The starting design is a 122-residue nanobody that sits against helices and an adjoining loop of its target, the damage-inducible protein DinB from Paenibacillus.

Target sequence: MELLLKQYDYIRRTREILFSYCEQIKNVEYITEVKQFGQGAIRGTHFHVAECYAFWLGEFGMGRPCGWREEMIADVAAMRRLFTEVDVLVHEFLERYALNIDIPVEGQFKGYKYAATPLWLFTHTVTHEFHHKGQIATMGRMIGYPPPDLDLIMTNGVVEDNL

Starting design: QVQLQESGGGLVQAGGSLRLSCAASGTKGPLGIVGWYRQAPGKERELVASISRDRVTYYADSVKGRFTISRDNAKNTVYLQMNSLKPEDTAVYYCAVALLKRGPTYSISTYWGQGTQVTVSS

Predicted starting complex, target first:
């Protein structure tokens, strides 16, 4: 259990780099479709990261629909606030399953019965975040905002002195 | 400091019943997930039952329909009602509690009781 909390801390450190990058993007461009990419706006992809946590950890894992909607997120500052709610959700999920991380949870996905362990659910959400972080960086580059290195390595040599 | 006090173990004939209790002290907040593990001689410790803060339960297949876990959040106490006991249920039973500690960094700590012997004679 403690290892998963440490891993999530590493995820949050990379997330902060992404937020700082997104704050450099003019808000109109953050919320406007990136036509060259063909999958909507940066905000939409960023919100989809939060949707993955909400569905798999909240609704599926704990029976708690979160009710978050993209149209309620006006800018990057609002997206930061949403991700503080994601942190609460993740911490509650890990507490909820601290004794049974390897025991399957049963639920519904797209109208079908589905079963997954809490470990799988957590792993899915954090790897999904990294997948879409790469897409956000690509969309930002296409619209003239070169992204920084968003790899985990950038969090280890610099942030360690502040812990 | 969190302490767990187990009670209710003992010797019982096959087909009989026991009720285990685990009282937690040294915490101000509600308990997180609470569970009962058991360990028979020569076997690994296994999760028998657990109950979440909002009372969602899990049972091992070997005890489904015979054991019932419950919690009293006002007393910070967890119960395991064990019915239709079999010789295979003979083990040391351990209470376990997980707590989310909120501070500069979030952590989850697991606390264990000392164990209580349950012996089911044929």
């Amino acid at each position: 259990m403690e290892l998963l909390l440490k891993q999530y801390d590493y995820i949050r450190r990379t997330r902060e780099i992404l937020f700082s990058y997104c704050e450099q993007i003019k808000n109109v461009e953050y919320i406007t479709e990136v036509k060259q990419f063909g999958q909507g706006a940066i905000r939409g992809t960023h919100f989809h990261v939060a949707e993955c946590y909400a569905f798999w950890l909240g609704e599926f894992g704990m029976g708690r629909p979160c009710g978050w909607r993209e149209e309620m997120i006006a800018d990057v500052a609002a997206m930061r606030r949403l991700f503080t709610e994601v942190d609460v959700l993740v911490h509650e999920f890990l507490e909820r399953y601290a004794l049974n991380i390897d025991i399957p949870v049963e639920g519904q996905f797209k109208g079908y019965k589905y079963a997954a362990t809490p470990l799988w659910l957590f792993t899915h959400t954090v790897t999904h975040e990294f997948h879409h972080k790469g897409q956000i960086a690509t969309m930002g580059r296409m619209i003239g905002y070169p992204p920084p290195d968003l790899d985990l390595i950038m969090t280890n040599g610099v942030v360690e002195d502040n812990l | 400091q969190v302490q767990l006090q187990e009670s209710g173990g003992g010797l019982v004939q096959a087909g009989g019943s026991l009720r285990l209790s685990c009282a937690a002290s040294g915490t101000k907040g509600p308990l997180g997930i609470v569970g009962w593990y058991r360990q028979a001689p020569g076997k690994e410790r296994e999760l028998v039952a657990s109950i979440s803060r909002d009372r969602v339960t899990y049972y091992a297949d070997s005890v489904k329909g015979r054991f019932t876990i419950s919690r009293d959040n006002a007393k910070n106490t967890v119960y395991l009602q064990m019915n239709s006991l079999k010789p295979e249920d003979t083990a040391v039973y351990y209470c376990a509690v997980a707590l989310l500690k909120r501070g500069p960094t979030y952590s989850i700590s697991t606390y264990w009781g000392q164990g209580t012997q349950v012996t089911v004679s044929s």

All structures and binding effects here are computed, not measured in a laboratory. Numbering runs sequentially along each chain, not by an antibody scheme.

In the binder's CDR2 loop, Arg53 forms a salt bridge with target Glu95, and Asp54 with target Arg64 and Arg96. CDR3 lays Leu100, Tyr106 and Ile108 across a patch that includes target Met1, His91 and Leu94, while framework Tyr37 hydrogen-bonds to the backbone of target Leu99. Each candidate swaps binder residues in the baseline, the best design so far.

The first candidate changes glycine 32 to phenylalanine and isoleucine 108 to leucine. Gly32 grazes target Glu95; Ile108 rests against target Met1, Leu5, Leu94 and Glu95. How does it fare against the baseline?

Prediction: It fares far worse, with no reliable pose. Position 32 may lack room for a ring, though the two effects cannot be separated.

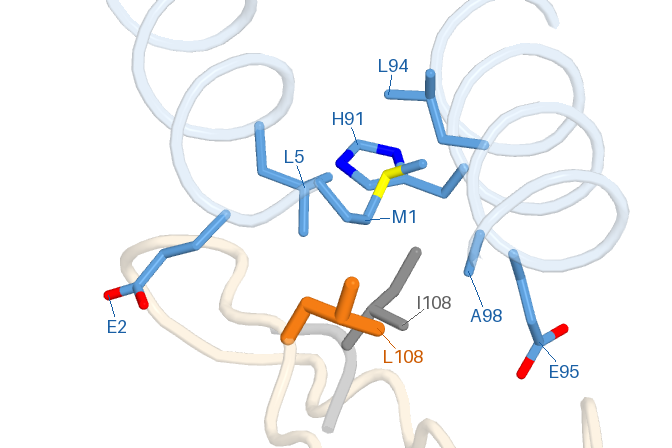
Isoleucine 108 to leucine near target Met1, Leu5 and Leu94, with the old side chain gray, the new one orange and target residues blue. The close-ups each come from a single predicted structure, whose polar contacts are dashed; only those that persist from model to model count as bonds in the text.

Next come glycine 32 to asparagine, leucine 100 to histidine and serine 107 to arginine. Gly32 borders target Glu95, Leu100 meets target His91 and Glu95, and Ser107 skims target Glu2 and Leu5. Can this candidate out-bind the baseline?

Prediction: No, it falls far short and finds no convincing placement. Losing glycine's flexibility or leucine's nonpolar packing could be responsible.

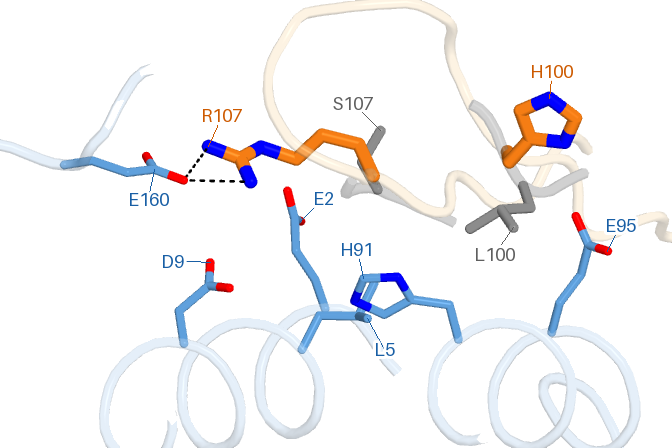
Leucine 100 to histidine and serine 107 to arginine, near target Glu2, Leu5, His91 and Glu95.

Binder Ser52 hydrogen-bonds to target Arg96, Arg53 pairs with target Glu95, and Ile108 covers the patch around target Leu94. Which way do serine 52 to threonine, arginine 53 to lysine and isoleucine 108 to leucine shift affinity?

Prediction: Downward; affinity likely drops. All three swaps are conservative, and without a dependable pose the loss goes unexplained.

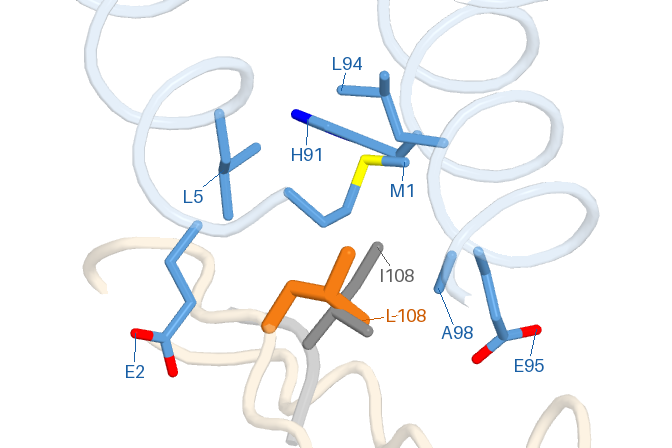
Isoleucine 108 to leucine among target Met1, Leu5, Leu94 and Glu95.

Now take serine 50 to leucine, serine 52 to isoleucine and leucine 100 to tryptophan. The serines hydrogen-bond to target Asn100 and Arg96, respectively; Leu100 lies against target His91 and Glu95. Is this a weaker or stronger partner?

Prediction: Much weaker, it appears, with no settled pose. Three larger side chains may crowd the interface while removing two hydroxyls.

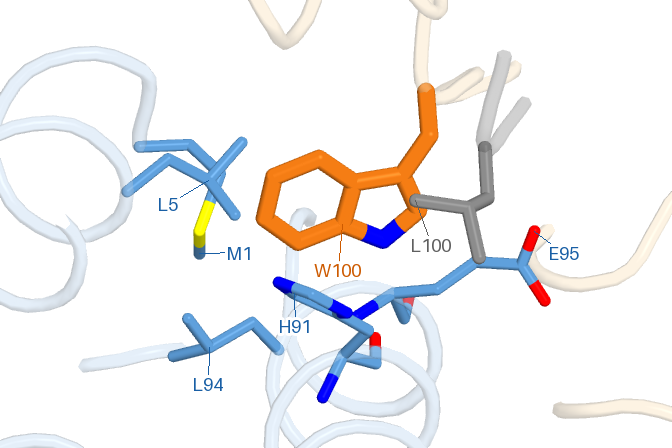
Leucine 100 to tryptophan, overlaid on the baseline pose near target His91 and Glu95.

Binder Ser52 and Arg53 hold target Arg96 and Glu95, respectively. In what direction, if any, would serine 52 to glutamine and arginine 53 to tyrosine move binding?

Prediction: Sharply downward. No trustworthy pose emerges, plausibly because tyrosine cannot replace the salt bridge or glutamine needs too much space.

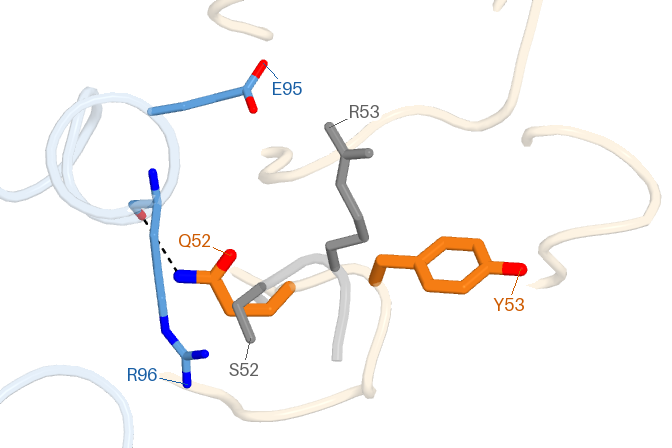
Serine 52 to glutamine and arginine 53 to tyrosine beside target Glu95 and Arg96.

Binder Asp54 pairs with target Arg64 and Arg96, while Ser107 brushes target Glu2 and Leu5. Are aspartate 54 to arginine and serine 107 to phenylalanine together enhancing, neutral or detrimental?

Prediction: Detrimental, and the placement is uncertain. A positive charge facing two target arginines probably brings repulsion, though phenylalanine may contribute.

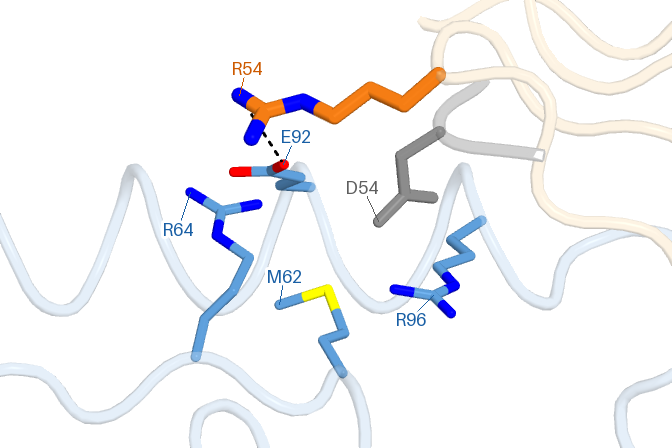
Aspartate 54 to arginine near target Arg64, Glu92 and Arg96.

Consider tyrosine 106 to tryptophan and isoleucine 108 to leucine. Tyr106 leans on target His91, and Ile108 on target Met1, Leu5, Leu94 and Glu95. How does this candidate compare with the baseline?

Prediction: It fares better and replaces the starting design as the baseline. Trp106 keeps the contact with target His91, and Leu108 retains all the old partners except target Leu5. Binder Val56 eases away from target Arg96. The broader ring may cover the helix better, but neither swap is tested alone.

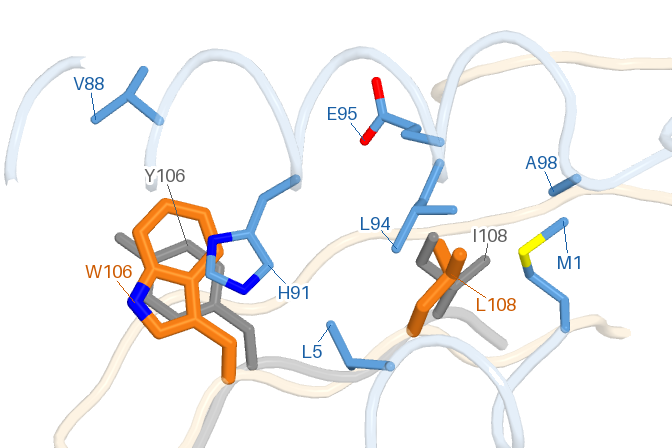
Tyrosine 106 to tryptophan and isoleucine 108 to leucine, with target Met1, Val88, His91 and Leu94.

Binder Ile33 presses against target Ala98 and Leu99; Val34 and Val56 lightly touch target Leu99 and Arg96, respectively. Can a candidate with isoleucine 33 to serine, valine 34 to alanine and valine 56 to serine out-bind the baseline?

Prediction: Yes, it can, and all three swaps carry forward. Ser33 hydrogen-bonds to the backbone of target Glu95 and Arg96 while touching target Leu99. Ser56 bonds to target Arg96, and Ala34 stays marginal. These new bonds may outweigh the one lost between binder Ser50 and target Asn100.

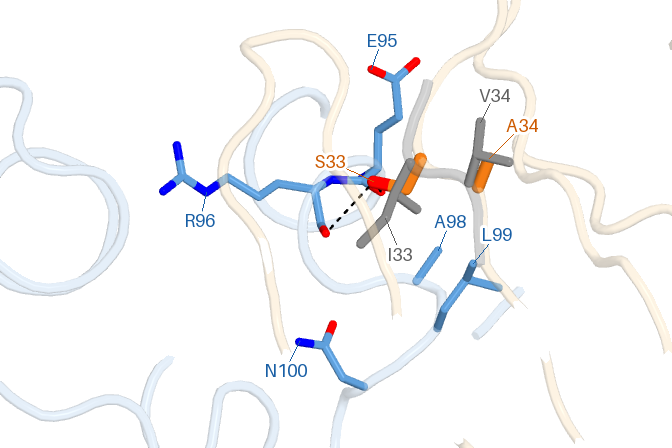
Isoleucine 33 to serine and valine 34 to alanine near target Glu95, Arg96 and Leu99.

Binder Ser56 now bonds to target Arg96, and Thr110 just reaches target Glu2 and Leu99. Which way do serine 56 to threonine and threonine 110 to valine shift affinity?

Prediction: Neither direction; affinity is likely about unchanged, so the baseline stays. Thr56 trades the hydrogen bond for packing, and Val110 settles against target Leu99. A loss and a gain may cancel.

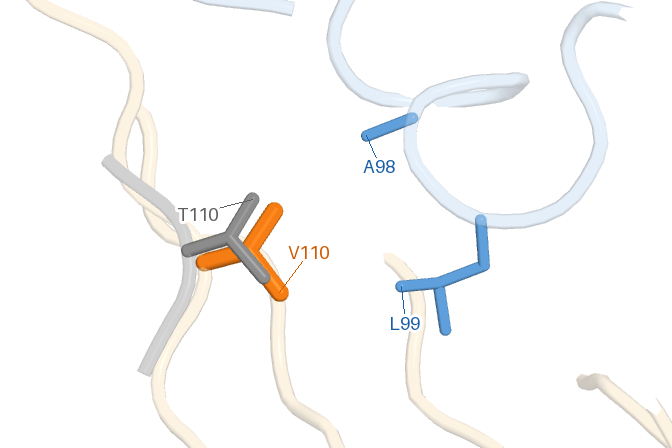
Threonine 110 to valine beside target Ala98 and Leu99.

Binder Gly32 and Ala96 make glancing contact with target Glu95 and Leu99, respectively. Do glycine 32 to leucine and alanine 96 to leucine make a weaker or stronger partner?

Prediction: Far weaker, it appears, with no credible pose. All three candidates replacing Gly32 fare badly, suggesting a need for glycine, although each carries other swaps.

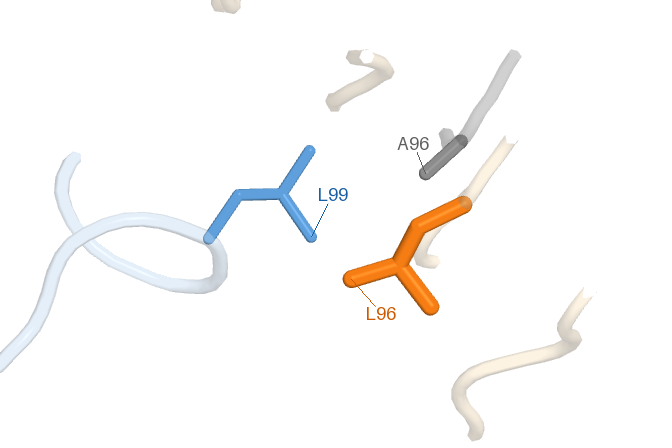
Alanine 96 to leucine beside target Leu99.

Binder Ser33 bonds to the target backbone, while Ser107 grazes target Leu5. In what direction, if any, would serine 33 to alanine and serine 107 to threonine move binding?

Prediction: No direction; it stays roughly put, and the baseline stands. Ala33 touches target Leu99 without the hydrogen bonds, and Thr107 remains peripheral. Small size may therefore matter more at position 33 than the hydroxyl.

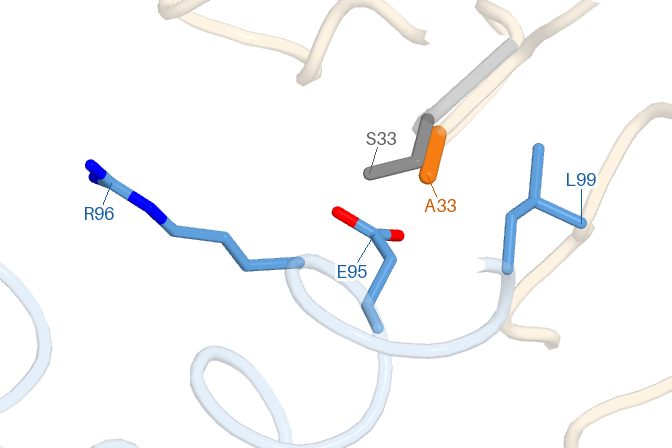
Serine 33 to alanine with target Glu95, Arg96 and Leu99.

Binder Gly35 skims target Leu99, and Leu108 covers target Met1, Leu94 and Glu95. Is pairing glycine 35 to aspartate with leucine 108 to histidine enhancing, neutral or detrimental?

Prediction: Detrimental, and the binder adopts a different pose. Asp35 forms a salt bridge with target Arg141, while His108 hydrogen-bonds to target Ser20 and Gln24. These polar groups probably suit the original nonpolar contacts poorly.

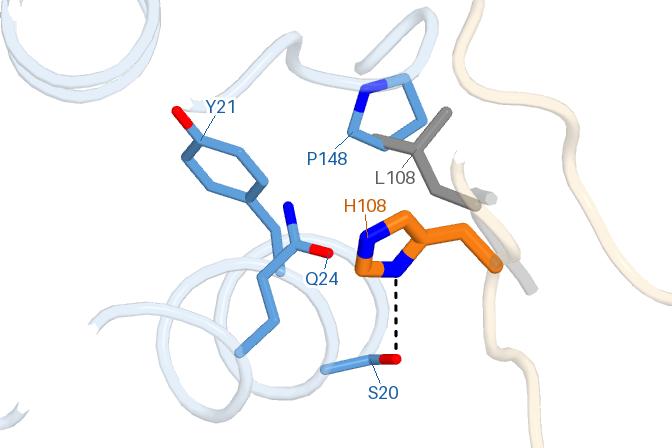
Leucine 108 to histidine near target Ser20, Tyr21, Gln24 and Pro148, with the baseline overlaid on the candidate's pose.

Next are arginine 53 to tyrosine and alanine 98 to histidine. Arg53 pairs with target Glu95, and the binder's Ala98 scarcely meets the target's Ala98. How does this candidate fare?

Prediction: It fares far worse and cannot be placed reliably. Both Tyr53 candidates give up a positive charge, a plausible shared cause, though histidine may also crowd the interface.

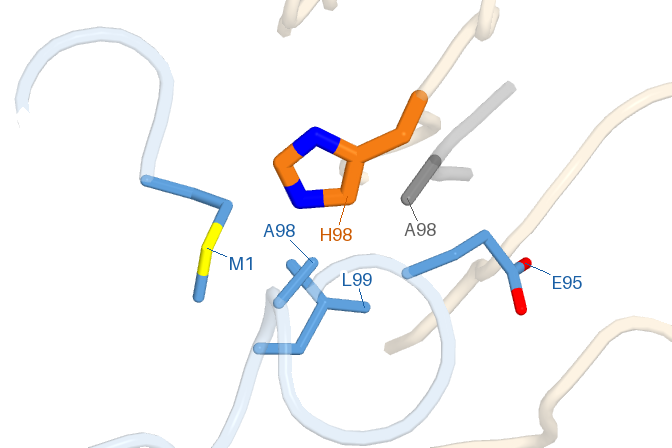
Alanine 98 to histidine near target Met1, Glu95, Ala98 and Leu99.

Another candidate combines arginine 53 to lysine, at the salt bridge to target Glu95, with serine 107 to threonine, on the fringe by target Leu5. Can it out-bind the baseline?

Prediction: No, it roughly ties and is not kept. Lys53 preserves the bridge, Thr107 stays marginal, and binder Ser33 gains packing against target Arg96. Either positive side chain seems to serve.

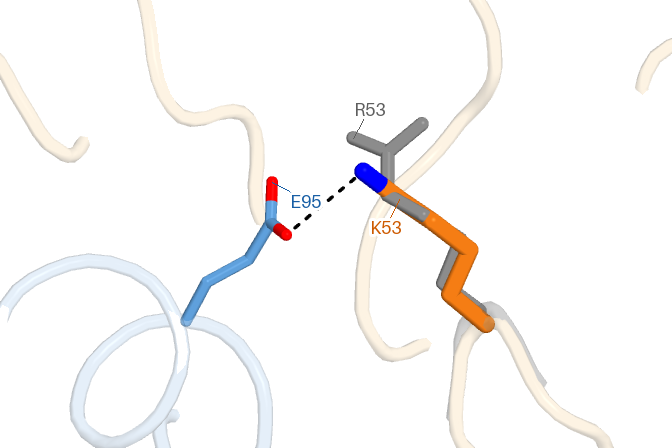
Arginine 53 to lysine facing target Glu95.

The binder's Leu99 has no lasting target contact, and Ser109 only brushes target Glu2. Which way do leucine 99 to tyrosine and serine 109 to alanine shift affinity?

Prediction: Neither direction; affinity likely stays similar, and the baseline holds. Binder Leu47 picks up target Ile103, but neither swapped residue gains a contact, which may explain the tie.

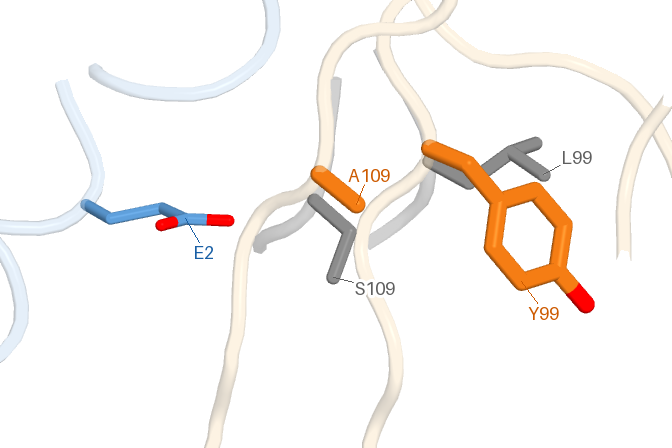
Leucine 99 to tyrosine and serine 109 to alanine, with target Glu2.

Binder Ser52 now only grazes target Arg96, as Thr110 does target Glu2 and Leu99. Do serine 52 to threonine and threonine 110 to valine make a weaker or stronger partner?

Prediction: Stronger, it appears, and this becomes the baseline. Thr52 nestles against target Arg96 and Val110 against target Leu99, while binder Ser33 shifts its packing from target Leu99 to Arg96. Added nonpolar contact probably helps, though neither swap is isolated.

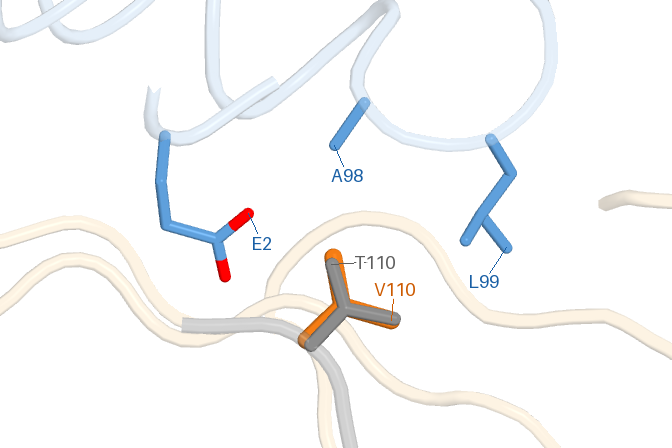
Threonine 110 to valine near target Glu2, Ala98 and Leu99.

Binder Asp54 pairs with target Arg96, and Leu108 rests on target Met1, Leu94 and Glu95. In what direction, if any, would aspartate 54 to glutamate and leucine 108 to phenylalanine move binding?

Prediction: Steeply downward. Phe108 adds contacts with target Leu5 and Ala98, and hydrogen bonds appear elsewhere, but binder positions 53 and 54 both lose their salt bridges. The larger side chains may push CDR2 out of alignment.

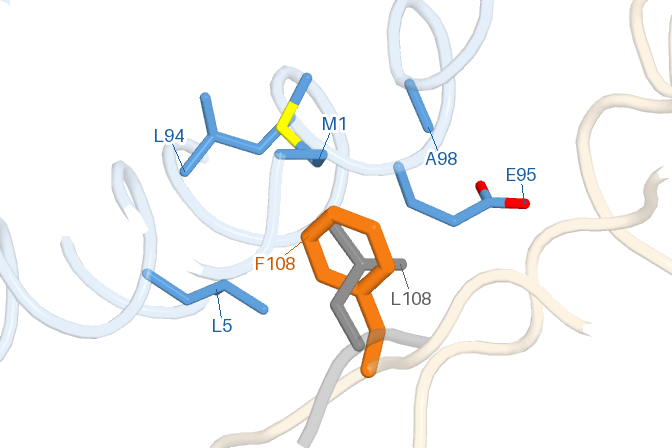
Leucine 108 to phenylalanine among target Met1, Leu5, Leu94, Glu95 and Ala98.

The best design overall carries Ser33, Ala34, Thr52, Ser56, Trp106, Leu108 and Val110. It has a confidently modelled interface and is predicted to bind far better than the start.

Final design: QVQLQESGGGLVQAGGSLRLSCAASGTKGPLGSAGWYRQAPGKERELVASITRDRSTYYADSVKGRFTISRDNAKNTVYLQMNSLKPEDTAVYYCAVALLKRGPTWSLSVYWGQGTQVTVSS

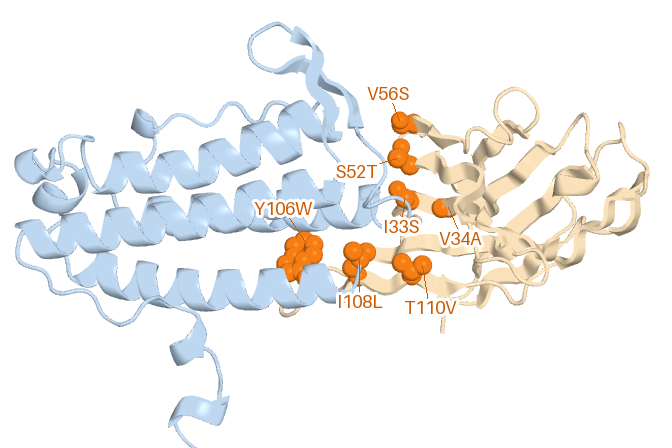
The final complex, with the target pale blue, the binder pale orange and side chains that differ from the start as orange spheres.

For this target, the predictions favor matched charges: a positive residue at binder position 53 for target Glu95, and aspartate at 54 for target Arg96. The final model also pairs binder Arg102 with target Glu92 and keeps the bond from binder Tyr37 to the target backbone. Around these, they favor close packing, with Leu100 and Trp106 over target His91, Leu108 against target Met1 and Leu94, Val110 on target Leu99, and Thr52 and a small residue at 33 by target Arg96.

They disfavor candidates that replace Gly32, remove the charge at 53, reverse or lengthen the acid at 54, or put histidine or phenylalanine at 108, though all this evidence comes from combined swaps. Context also matters: Thr52, Lys53 and Leu108 together lower predicted binding in the starting design, yet each is tolerated in other company.